The binder covers a face of a cold-shock protein where exposed aromatic side chains lie across β-strands, bordered by loops rich in charged residues. It is a 79-residue minibinder that meets this surface with the first and third of its three helices.

Target sequence: MTQHGIVKFFNTEKGYGFIKPDDGGRDIFVHVTAVSRAGLPSLDQGQKVAFEIEPDKKGKGPKAVNLVVLPGA

Starting binder: SLEDKEDRKAYKLLSKIIDEAFKIVKKLKKLDPNIDSSEAIRRIARKRVEEYGSPRLLEKWEEHIDNIIDNAIELEEKQ

All structures and binding outcomes here are computed, not measured. Each round mutates the working design, the best binder so far.

## Round 1

True or false: Y11D+E63K+L75A would outperform the starting design.

Result: False; predicted binding is far worse. Originally, binder Tyr11 rests on target Phe9 and Phe18 and hydrogen-bonds to Asp27, while binder Glu63 and Leu75 touch target Arg26 and Lys14. The variant cannot be placed reliably, so its contacts are unknown.

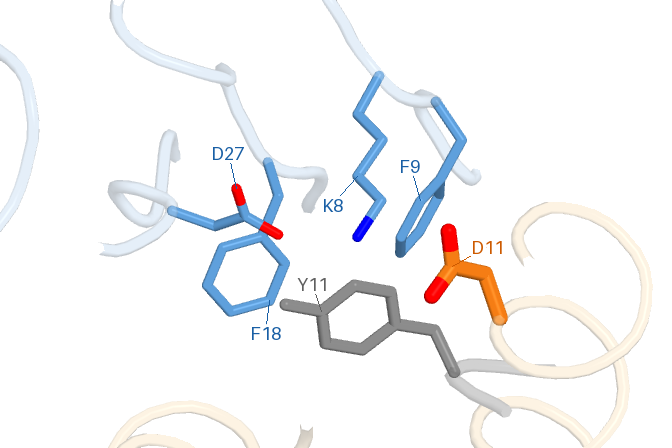
Y11D beside target Phe9, Phe18 and Asp27, with the old side chain gray, the new orange and target residues blue. Each close-up shows one of several predicted models, with close polar atoms joined by dashes; only those that persist from model to model count as bonds in the text.

## Round 2

Claim: D7S+Y11H+N67K+D70N binds about as well as the working design. True or false?

Result: False; it is predicted to bind far worse. The mutations remove acids paired with target Lys8 and Lys60 and replace side chains lying against target Phe9, Phe18 and Phe29. No dependable arrangement emerges to show which matters most.

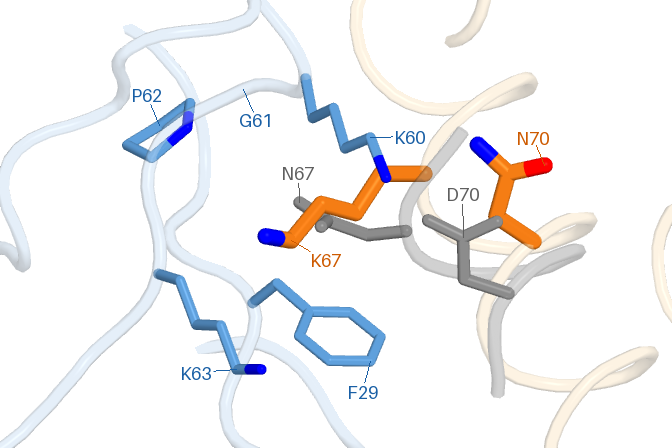
N67K+D70N, overlaid on the earlier design's pose, near target Phe29 and Lys60.

## Round 3

Would K60P+I68F make the binder better?

Result: Probably not; the prediction is far worse. Binder Lys60 ordinarily pairs with target Asp27, and binder Ile68 sits against target Tyr16 and Phe18. Proline may disrupt helix 3, or phenylalanine may crowd those rings, but the variant's placement is too uncertain to tell.

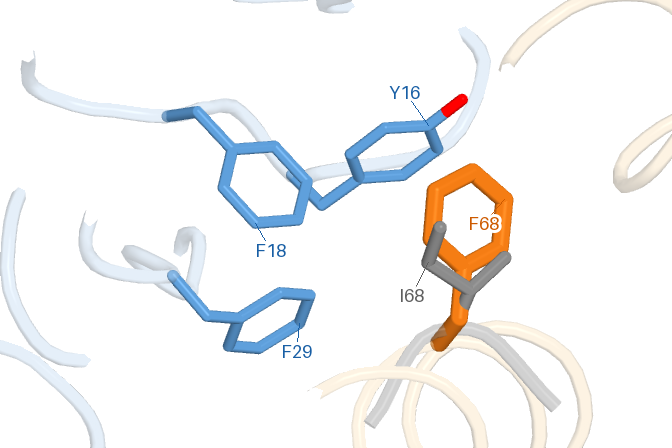
I68F beside target Tyr16, Phe18 and Phe29.

## Round 4

Would the A72V variant lose grip on the target?

Result: No, its predicted grip tightens. Alanine makes no lasting contact from helix 3, whereas valine reaches target Tyr16, plausibly filling a gap beside the ring. A72V is carried forward.

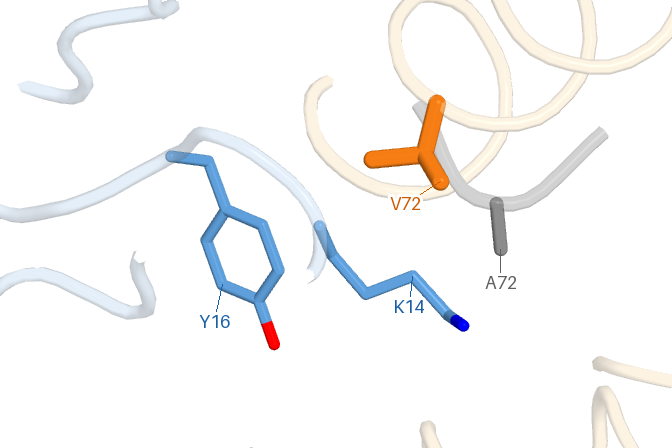
A72V near target Lys14 and Tyr16.

## Round 5

What is the net effect of H64Q on binding?

Result: A predicted net loss. Like histidine, glutamine at this helix 3 position touches target Phe18, and it adds a hydrogen bond to the target's Asp27 backbone. These local contacts do not explain the loss, though others to target Asn11, Lys14 and Lys20 disappear.

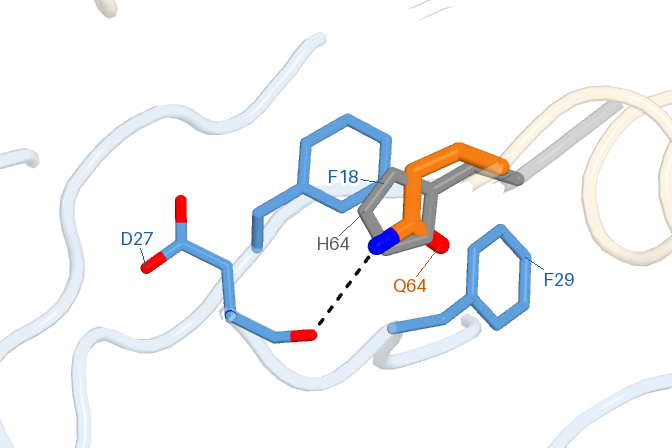
H64Q beside target Phe18, Asp27 and Phe29.

## Round 6

True or false: S15D+N67Q would outperform the working design.

Result: True, it is predicted to bind better. In helix 1, Asp15 keeps serine's hydrogen bonds to target Asn11 and Tyr16 and adds a salt bridge to target Lys14. In helix 3, the longer Gln67 still meets target Phe29 and the nearby loop backbone, and now hydrogen-bonds to target Asp56. Either could help, and both are kept.

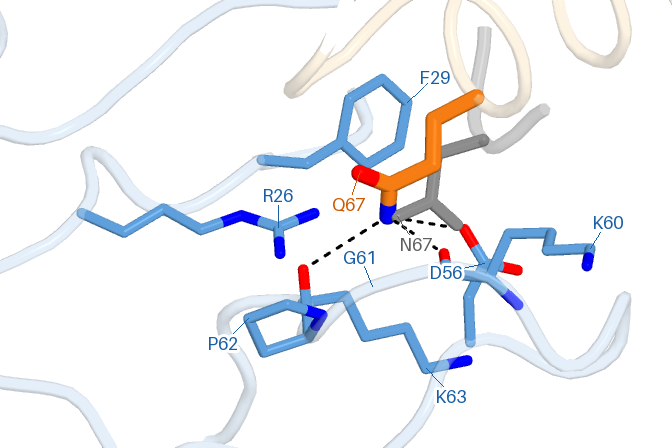
N67Q among target Phe29, Asp56, Lys60 and Pro62.

## Round 7

Claim: H64Q+L75Y and the working design bind about equally. True or false?

Result: False; modelled binding is far worse. Binder position 64 loses its hold on target Phe18 and Asp27. Near the end of helix 3, Tyr75 keeps leucine's contact with target Lys14 and extends to Gly15, His31 and Val32. Wider coverage does not guarantee improvement.

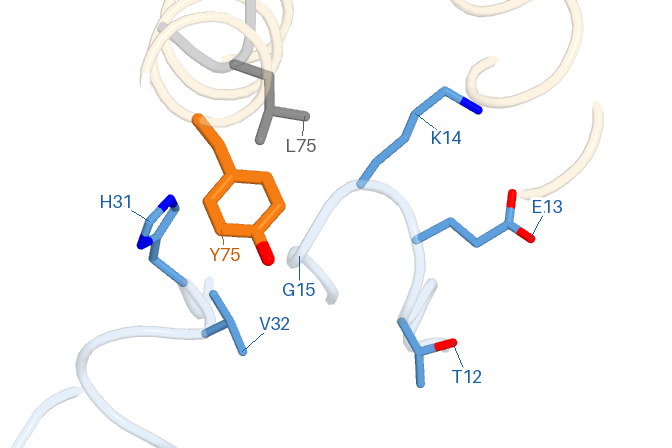
L75Y near target Lys14, Gly15, His31 and Val32.

## Round 8

Would H64Q alone improve the current working design?

Result: Probably not; it looks far worse in the prediction. Glutamine trades histidine's packing against target Phe18 and Asp27 for a hydrogen bond to the latter's backbone. This mutation alone could therefore account for the previous round's loss.

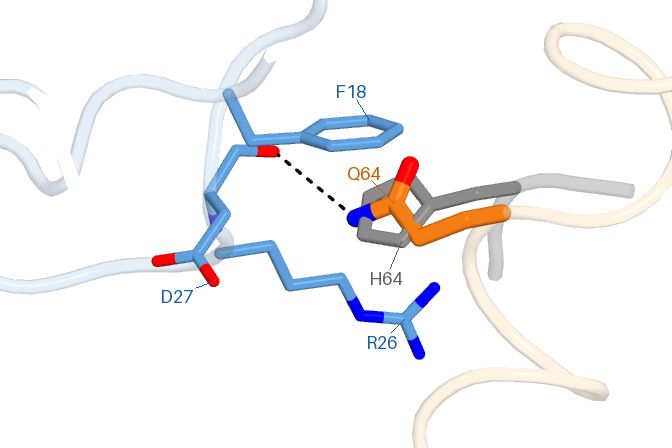
H64Q beside target Phe18, Arg26 and Asp27.

## Round 9

If K9L+N71A+L75Y were made, would it lose grip?

Result: No, its grip is expected to tighten. Binder Ala71 stays against target Tyr16 but gives up asparagine's hydrogen bonds to target Lys14 and His31; binder Glu74 now bonds to that histidine. Binder Tyr75 retains target Lys14 and adds packing and a hydrogen bond with Glu13. Binder position 9 makes no stable contact either way. All three are kept, their separate contributions unknown.

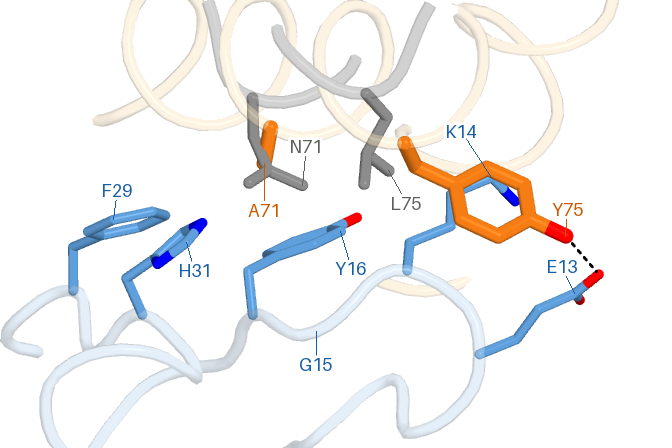
N71A+L75Y near target Glu13, Lys14, Tyr16 and His31.

## Round 10

What is the net effect of D19Q+Y75W?

Result: Essentially none is predicted. In helix 1, Gln19 replaces a salt bridge to target Lys14 with a hydrogen bond. Binder Trp75 covers target Glu13 and Lys14 much as tyrosine does, suggesting either ring fits. The working design stays unchanged.

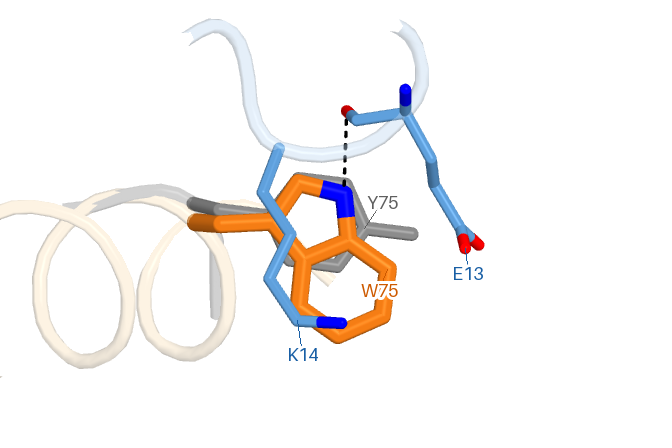
Y75W beside target Glu13 and Lys14.

## Round 11

True or false: S1M+D7S+Y75R would outperform the working design.

Result: False; it is predicted to fall far short. In helix 1, Ser7 offers target Lys8 a hydrogen bond instead of a salt bridge. Binder Arg75 bonds to the loop backbone but stops packing against target Glu13, and brings positive charge near target Lys14. Both changes may hurt, while binder position 1 loses only a glancing contact with target Lys20.

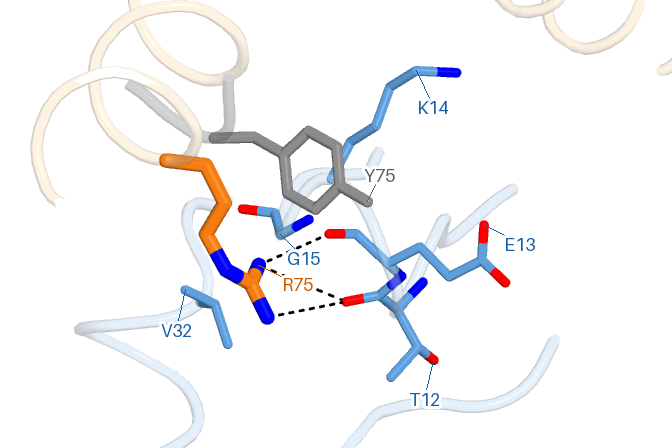
Y75R near target Thr12, Glu13 and Lys14.

## Round 12

Claim: R8D+E63A+H64E leaves binding about the same. True or false?

Result: False; computed binding is far worse. Binder position 8, in helix 1, lets go of target Lys8 and Gln45, and binder position 63 releases target Arg26. Binder Glu64 takes over the salt bridge to that arginine and still touches target Phe18, apparently without compensating. Binder Asp4 also loses its salt bridges.

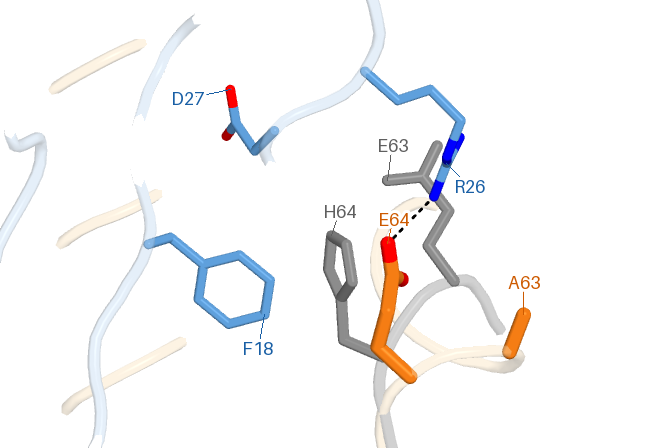
E63A+H64E beside target Phe18, Arg26 and Asp27.

## Round 13

Would H64Q make the binder better now that it carries the round 9 mutations?

Result: Probably not; predicted binding is far worse. Glutamine keeps contact with target Phe18 but exchanges packing against Asp27 for a backbone hydrogen bond. Binder Asp4 and Arg8 lose contacts with target Lys8, suggesting effects that spread to helix 1.

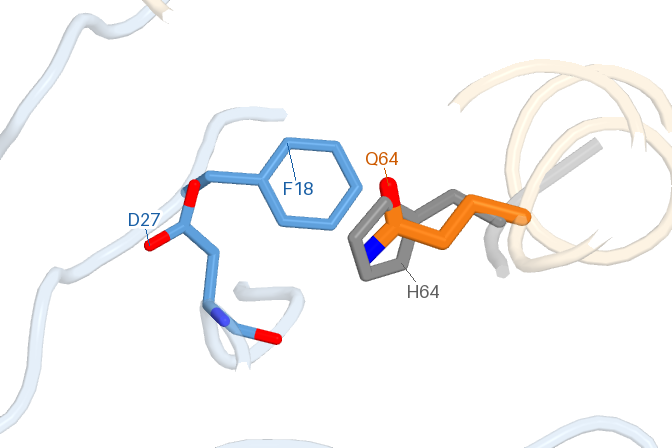
H64Q next to target Phe18 and Asp27.

## Round 14

Would I17L+I41M+S54L+P55A loosen the binder's grip?

Result: No, the modelled grip tightens. These positions lie in helix 1, helix 2, a loop and helix 3, respectively, and none consistently touches the target before or after. Contacts do not explain the gain, though an effect on the binder's fold is possible. All four are carried forward.

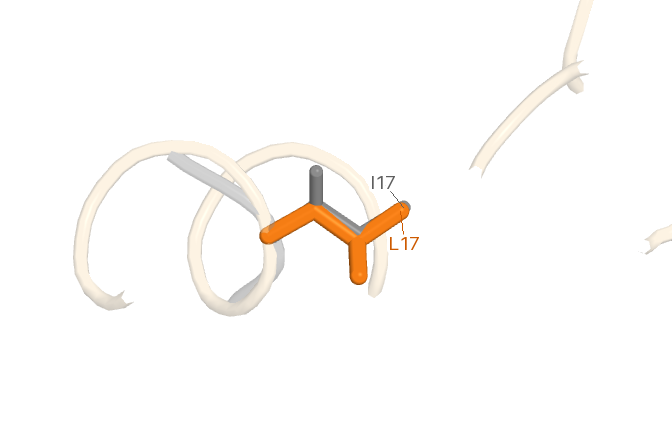
I17L, with no target residue near enough to draw.

## Round 15

What is the net effect of I35L+R46E+H64Q?

Result: No clear change is predicted. Binder positions 35, in a loop, and 46, in helix 2, stay off the interface. Binder Gln64 again touches target Phe18 and swaps packing against Asp27 for a backbone bond. The contacts do not reveal why it is tolerated here. The working design stands.

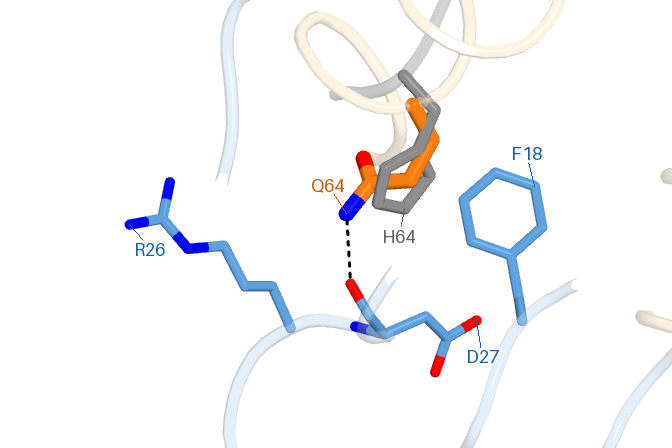
H64Q near target Phe18, Arg26 and Asp27.

## Round 16

True or false: D7E+Y11W+E74Y+Y75I would outperform the working design.

Result: False; it is expected to bind far worse. Binder Glu7 preserves the salt bridge to target Lys8. Binder Trp11, Tyr74 and Ile75 all lie against the target but lose their predecessors' hydrogen bonds to target Asp27, His31 and Glu13, respectively. Packing alone may be a poor substitute, though no mutation is isolated.

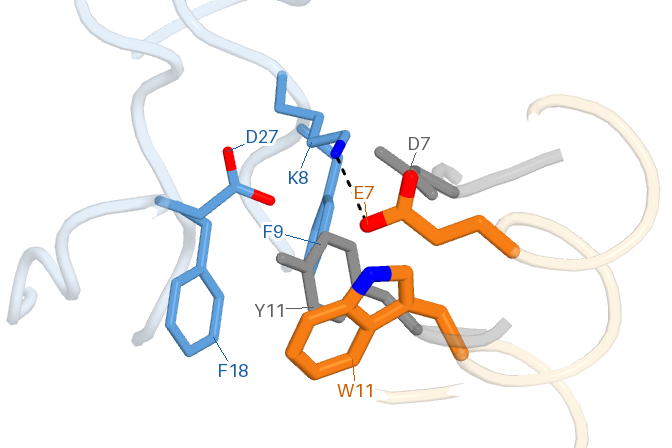
D7E+Y11W beside target Lys8, Phe9, Phe18 and Asp27.

## What does this target want from a binder?

The best design comes from round 14 and is predicted to bind far better than the start, with a confidently modelled interface. It carries K9L+S15D+I17L+I41M+S54L+P55A+N67Q+N71A+A72V+L75Y.

Final binder: SLEDKEDRLAYKLLDKLIDEAFKIVKKLKKLDPNIDSSEAMRRIARKRVEEYGLARLLEKWEEHIDQIIDAVIEYEEKQ

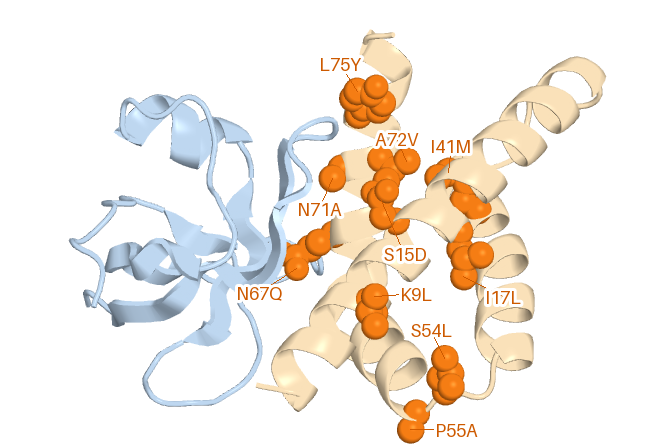
The final complex, with the target pale blue, the binder pale orange and side chains that differ from the start as orange spheres.

The predictions favor covering the target's Phe9, Tyr16, Phe18 and Phe29 with a mix of polar and nonpolar side chains. The binder supplies polar rings at Tyr11 and His64, aliphatic groups at Ile68 and Ala71, and an amide at Gln67 that also bonds to loop backbone. Nearby, valine in place of alanine at binder position 72 is the only gain traced to a single mutation.

Around this center, they favor complementary charges and hydrogen bonds. Binder Asp4, Asp7, Asp15 and Asp70 pair with target lysines, while binder Arg8 and Glu74 bond to target Gln45 and His31. At binder position 75, tyrosine or possibly tryptophan suits target Glu13 and Lys14.

They disfavor glutamine at binder position 64, which loses whenever it is introduced alone. Replacing binder Tyr11 or Arg8, removing lysine-facing acids at positions 7 and 70, and putting proline within helix 3 also look risky, although that evidence comes only from combined mutations.